# Fitting a helical minibinder to a Bacillota phosphoesterase

This site on a Bacillota phosphoesterase mixes oily side chains with acidic, basic and histidine residues, spread over helices and loops. A binder has to cover the nonpolar surface without stranding polar groups away from water.

Target: MNILVVSDSHLFGNDLQRITKLYKNKVDFMIHCGDSSLTLEDPLIHQYDIVVKGNHDDAAFPKYRVYQDICVTHGHYYNVYYGYDDLIKLCQSHHCHLCLHGHTHVPTHQIHQGIHFINPGSLMMNRGSYGYGTYALIDYKDNKVQVTYYHHQTDHPVDESILIEGLELLDEFKQLLK

Starting minibinder: QKLSPPQRRLVARFFRWLNVYMALLLEASGGNLSEKEQEILSLYQRFSAIVTDPDIEERAEEVTEVARRLIQAA

A model of the two together, with the target as the first chain:
Amino acid sequence: MNILVVSDSHLFGNDLQRITKLYKNKVDFMIHCGDSSLTLEDPLIHQYDIVVKGNHDDAAFPKYRVYQDICVTHGHYYNVYYGYDDLIKLCQSHHCHLCLHGHTHVPTHQIHQGIHFINPGSLMMNRGSYGYGTYALIDYKDNKVQVTYYHHQTDHPVDESILIEGLELLDEFKQLLK
Amino acid sequence: QKLSPPQRRLVARFFRWLNVYMALLLEASGGNLSEKEQEILSLYQRFSAIVTDPDIEERAEEVTEVARRLIQAA
């Protein structure tokens, strides 16, 4: 199963539209992890199979969605800056092995309790020293997860070193937030 | 209480991110900020004033508190 995952697009509706057109017939699923700032009626967001509510969304998107063993949520309801304890509980209660989220604007891939937690980053702009936004393509087959992160404007793969910076950045945020 | 070297670096990186974010927000809004966006702007202005203060080391708790609010809100 090939999944397009986008999050935290905020004011970048033109880039969201371009990326949606680019992948519409190339992936099995299209997922938006929240903070689209779009209405429920927006034709752009209707092209997505799963859309959840972020902390900046006024529209009544759902708090989370489950499809097969995939959980999708924005993360602001589940304290994602402090760790994954609350999301682990949600995923275990639904027997999910893949969790897709946003909120932090930090592209990451972590494994906890046999569950893959993936943040595609912000389509608008990632926090830290990146200077660009990202989205992700996930190949999910036979309990194997492969993630590729793409630059929000060039659509070229970004270096996997972003994941090392992302983990360090999240730890720094966690220490600041104590 | 003073900022540790890692905290100083994080504050500087987050400030650079905020500068770009706020420029984009103000451009796109055309001056029509929501109540949430107005709160973010106010916090950003306060954060910017502290981060650019030569005496930032004497304001470590203040900059940290404003940063916590901005991280969650933005």

All structures and binding effects here are computed, not measured. Each variant is compared with its parent, the best design so far, and all mutations are in the binder.

## L10R and K36Y

L10, in helix 1, rests against target E172, F173 and L176, while K36, in helix 2, hydrogen bonds to the backbone of target N55. Together, L10R and K36Y are predicted to weaken binding severely. No reliable complex emerges, so any explanation is tentative: arginine brings charge to a largely oily patch, and tyrosine replaces a flexible amine with a bulky ring.

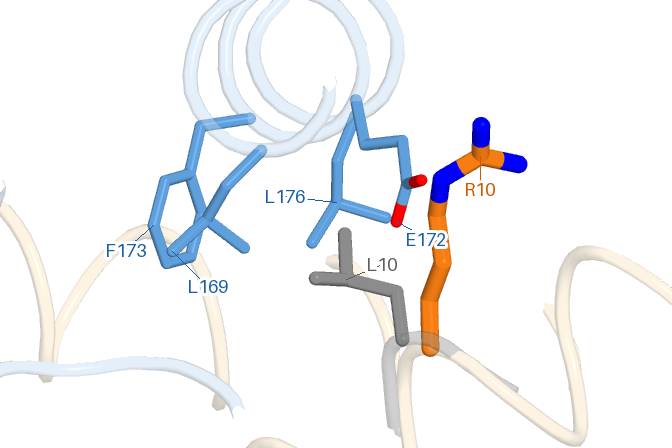
L10R laid onto the parent's pose near target E172, F173 and L176, with the old side chain gray, the new one orange and target residues blue. Dashes in these pictures mark polar contacts in a single prediction; the discussion ignores those that don't recur across predictions.

## A74I

A74, the binder's last residue, hydrogen bonds through its backbone to target H56. A74I is predicted to improve binding and becomes the parent. Isoleucine keeps that bond and reaches target H105 and R127, probably covering ring and chain surfaces that a methyl group cannot.

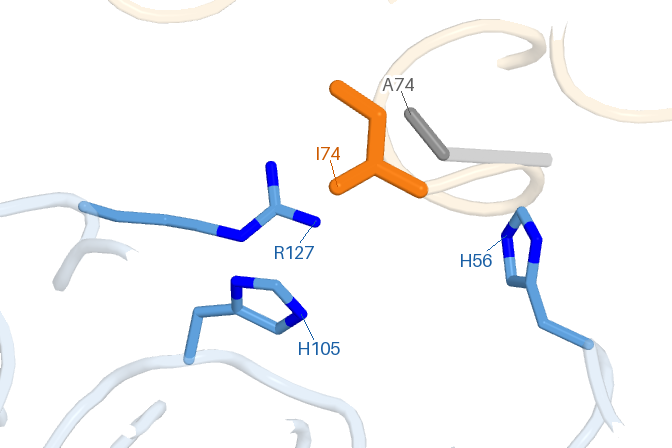
A74I beside target H56, H105 and R127.

## L10W and Q72A

L10 contacts target E172 and L176, and Q72, in helix 3, only grazes target N55, Y82, H103 and L177. This variant is predicted to bind far more weakly. Its placement is uncertain; the indole may be too large, but the loss of glutamine could also matter.

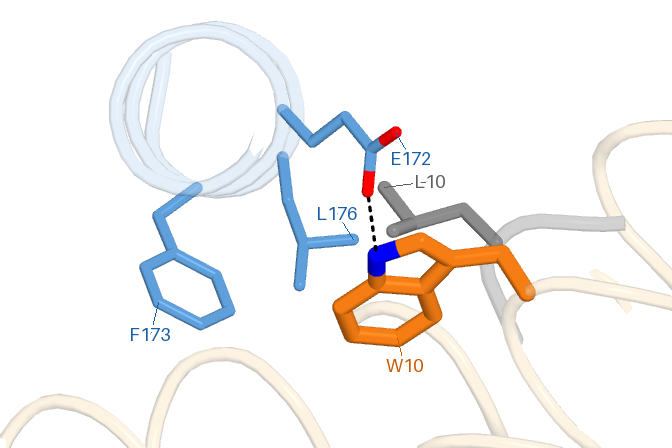
L10W near target E172, F173 and L176.

## R13K

R13, in helix 1, forms a salt bridge with target E172. R13K is predicted to be neutral, and the parent stays. Lysine makes the same bridge, suggesting that either positive group will serve.

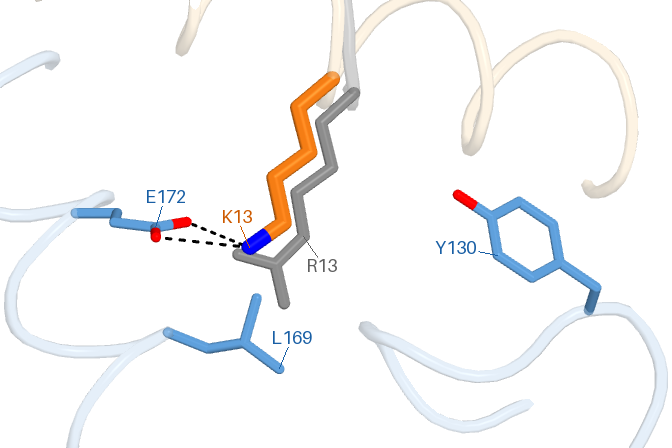
R13K with target Y130, L169 and E172.

## R68Q and I74A

R68, in helix 3, lies against target L177, while I74 touches target H105 and R127 and bonds to H56. The pair is predicted to impair binding. Q68 keeps the L177 contact and adds a hydrogen bond to the target's L176 backbone, but A74 hardly reaches its neighbors. Undoing the earlier isoleucine gain is a plausible cause, though R68Q may contribute.

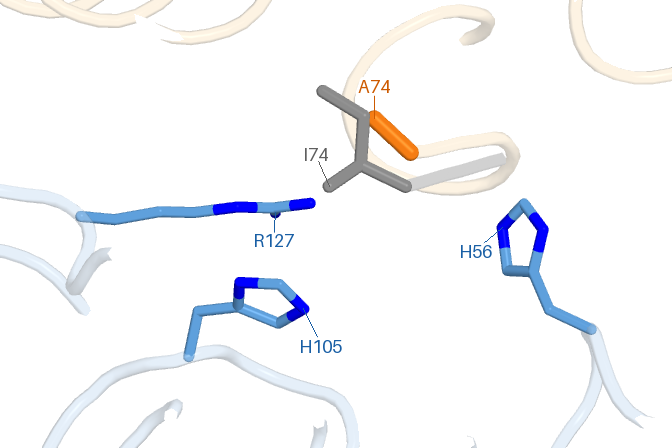
I74A near target H56, H105 and R127.

## L10M and A28E

In helix 1, L10 meets target E172 and L176, and A28 meets target L11. Binding is predicted to weaken with these mutations. Methionine keeps leucine's partners, and glutamate extends to target F12 as well as L11. A carboxylate against that oily surface may be costly, and binder I74 also loses target R127.

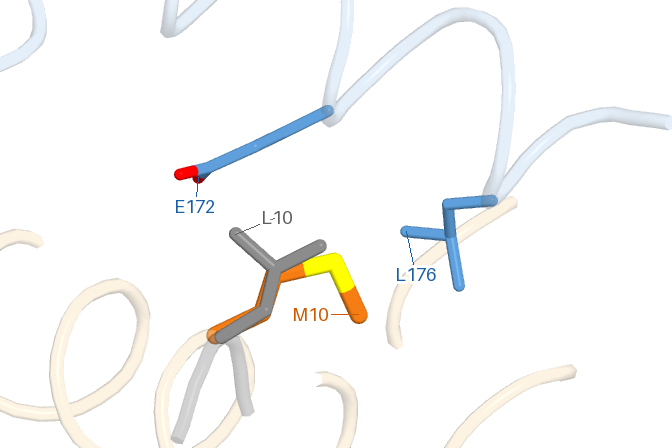
L10M against target E172 and L176.

## R13L and F14M

R13 pairs with target E172, and its neighbor F14 leans on target F173. Replacing both is predicted to be strongly deleterious. L13 finds no lasting partner, and M14 merely brushes target L176. A salt bridge and an aromatic contact vanish together, and either loss could be responsible.

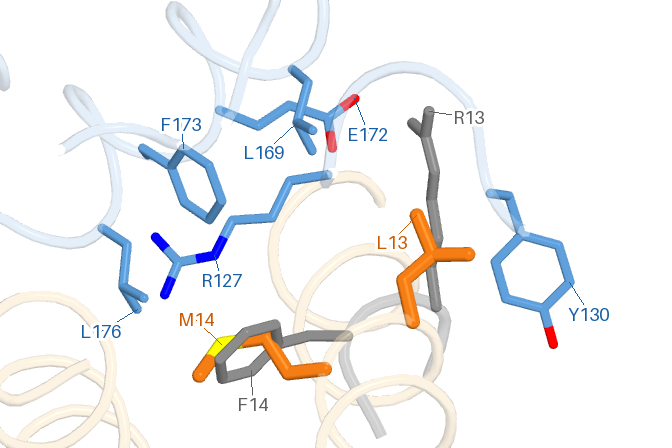
R13L and F14M near target L169, E172, F173 and L176.

## A67F and I71L

In helix 3, A67 scarcely reaches target L176, while I71 contacts target Y81, F173 and L176 and makes backbone hydrogen bonds to Y81 and R127. The variant is predicted to bind more tightly, so both mutations carry forward. F67 spreads over target F173, L176 and L177, and L71 retains Y81 and F173 without the hydrogen bonds. Fuller burial of this hydrophobic patch probably helps, although the two effects cannot be separated.

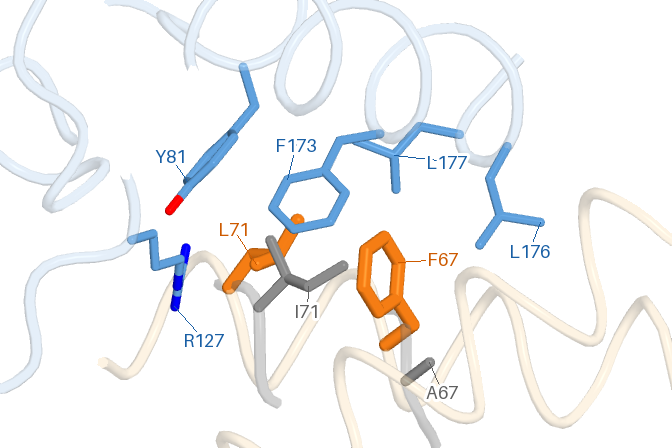
A67F and I71L among target Y81, F173, L176 and L177.

## L3Y

L3, in the loop before helix 1, makes only glancing contact with target L176. L3Y is predicted to weaken binding. Tyrosine does settle against L176, but binder W17 and Y21 lose contacts around target M125 and Y130. The local gain may come with a poorer overall fit.

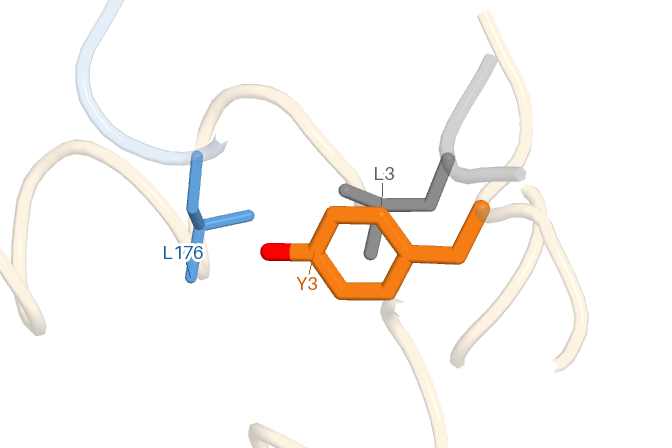
L3Y beside target L176.

## Y21A and F67W

Y21, in helix 1, covers target M124 and M125, and F67 covers target F173, L176 and L177. This combination is predicted to impair binding greatly. A21 loses M124, W67 loses L177, and binder V20 and L24 come away from M125. Both hydrophobic patches appear less well covered.

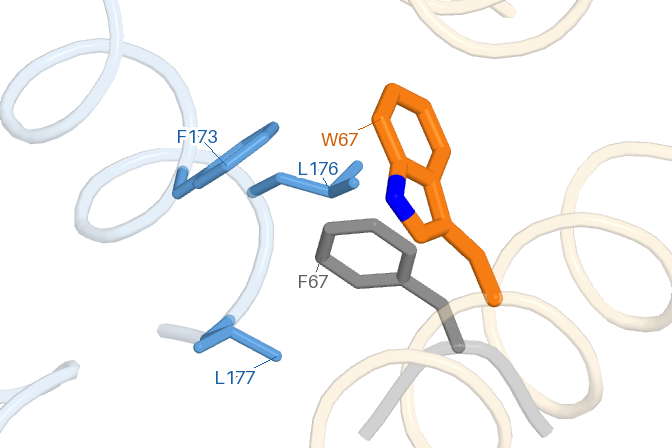
F67W with target F173, L176 and L177.

## K36R and L71F

K36 bonds to the backbone of target D57 and forms a salt bridge with D58, while L71 sits against target Y81 and F173. Much weaker binding is predicted for the pair. R36 keeps the bridge and trades the D57 bond for contact with target H56, and F71 adds target R127. Binder W17 and A73 shift or lose hydrogen bonds, hinting at a disturbed fit.

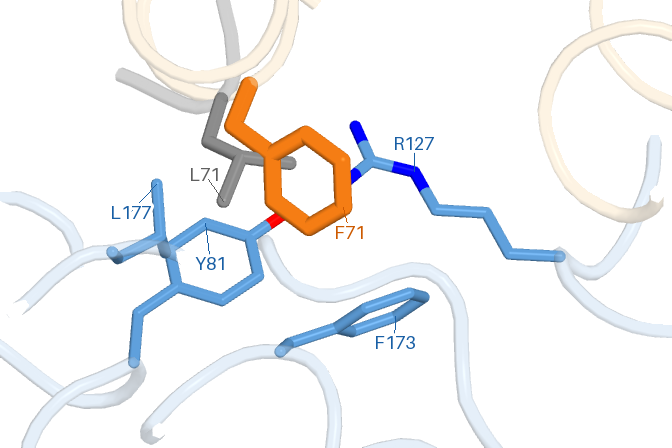
L71F near target Y81, R127 and F173.

## K36R

Here only K36, the partner of target D57 and D58, changes. The mutation is predicted to be neutral and is not kept. Arginine preserves the D58 bridge, touches target H56 and bonds to the N55 backbone. This points to L71F as the likely problem in the previous variant, perhaps because its rigid ring fits poorly.

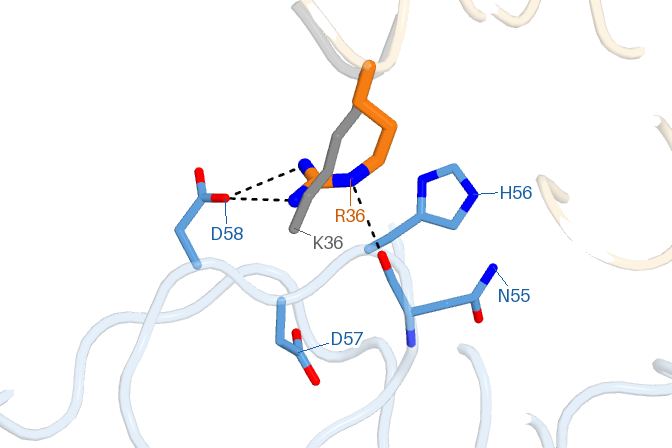
K36R beside target N55, H56, D57 and D58.

## L71H

L71 nestles against the target's aromatic Y81 and F173. L71H is predicted to be highly deleterious, and the binder cannot be placed with confidence. Burying a polar imidazole may be costly, and the phenylalanine result suggests that ring shape is also a problem.

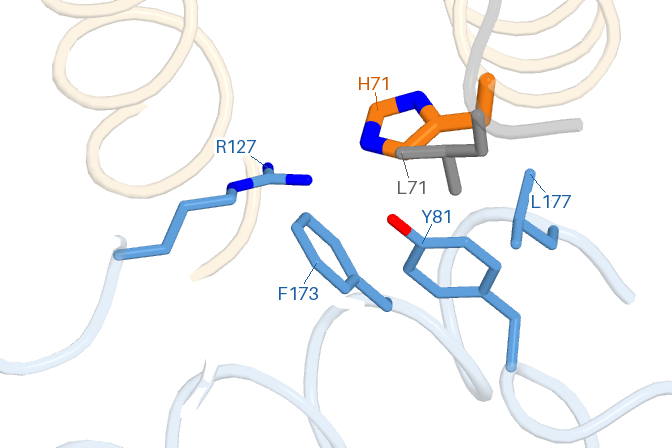
L71H near target Y81, R127 and F173.

## F67Y and I74D

F67 lies on target F173, L176 and L177, and the I74 backbone bonds to target N55 and H56. These mutations are predicted to weaken binding sharply. With no dependable bound structure, one can only suspect the cost of drawing a hydroxyl or a carboxylate out of water.

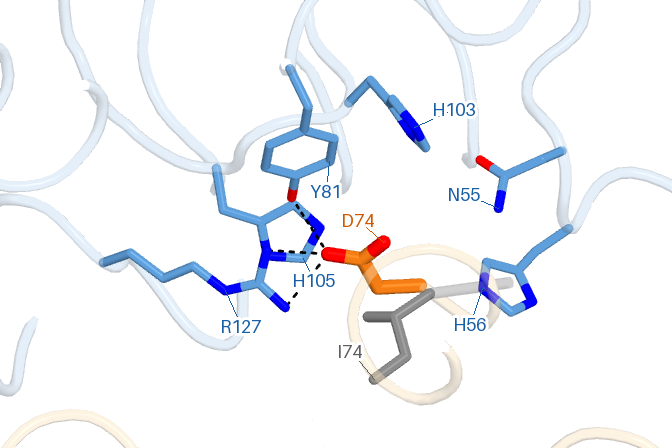
I74D near target N55, H56, H105 and R127.

## V11W and K36R

V11, in helix 1, just skims target L176, while K36 engages target D57 and D58. The variant is predicted to bind much more weakly. W11 makes fuller contact with L176, and R36 behaves as it does alone, which implicates the tryptophan. The contacts do not show why, though crowding is possible.

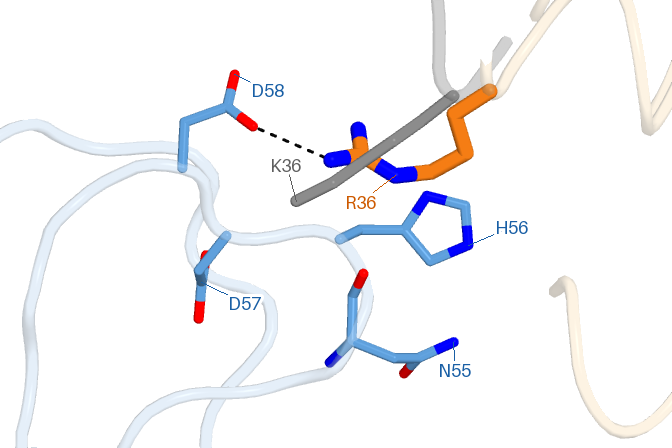
K36R with target N55, H56, D57 and D58.

## W17E

W17, in helix 1, touches target M125, R127 and Y130 and hydrogen bonds to the M125 backbone. W17E is predicted to impair binding. Glutamate gains a salt bridge with R127 but loses the hydrogen bond and Y130, and neighboring contacts thin out. The ion pair apparently cannot replace the indole's broad surface and NH donor.

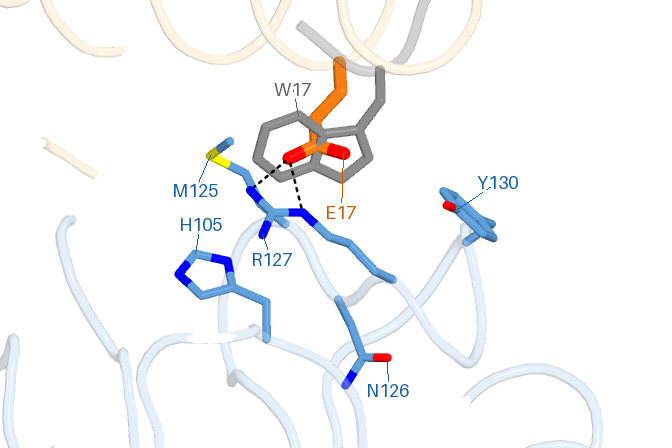
W17E among target M125, R127 and Y130.

## Q7A and L10G

Early in helix 1, Q7 touches target L176, and L10 touches target E172, F173 and L176. Trimming both is predicted to strengthen binding, making this the new parent. G10 has little contact, but A7 meets target Q175 and L176, binder P6 reaches Q175, and binder R9 forms a salt bridge with E172. Smaller side chains may let the helices approach more closely, though neither mutation is tested alone.

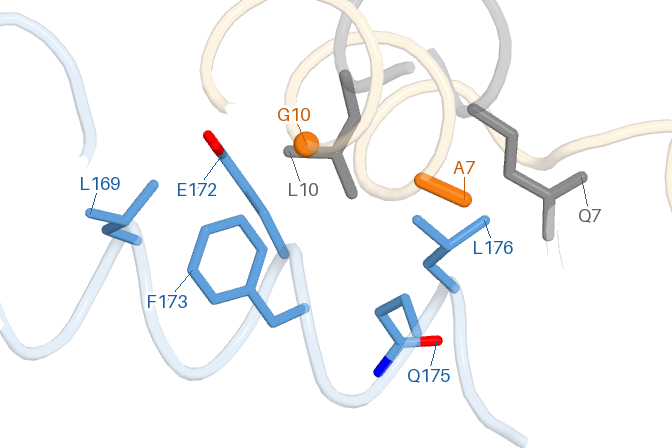
Q7A and L10G facing target E172, F173, Q175 and L176.

## The resulting design

The best design carries Q7A, L10G, A67F, I71L and A74I. It has a confidently modelled interface and is predicted to bind far more tightly than the start.

Final minibinder: QKLSPPARRGVARFFRWLNVYMALLLEASGGNLSEKEQEILSLYQRFSAIVTDPDIEERAEEVTEVFRRLLQAI

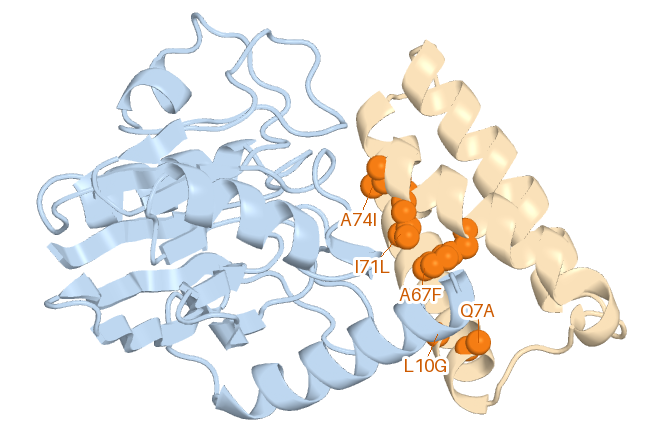
The final complex, with the target pale blue, the binder pale orange and side chains that differ from the start as orange spheres.

## What this target wants

The predictions favor well-fitted hydrophobic cover for target Y81, F173, L176 and L177, supplied by binder F14, F67 and L71. Across the target loop from M124 to R127, they favor tryptophan at binder position 17, flanked by V20 and Y21, while binder L24, L25 and A28 cover target L11 and F12. Isoleucine is preferred to alanine at 74, where the binder's terminal backbone bonds to target N55 and H56.

Positive side chains suit binder positions 13 and 36, opposite target E172 and D58, with lysine and arginine about equal. Small residues at 7 and 10 are favored as a pair, accompanied by another bridge from binder R9 to E172.

The predictions argue against rings at 71, tyrosine at 3, glutamate at 17 and probably tryptophan at 11. Bulk at 10, larger or more polar rings at 67, and acids at 28 or 74 also look unpromising, though that evidence comes only from paired mutations.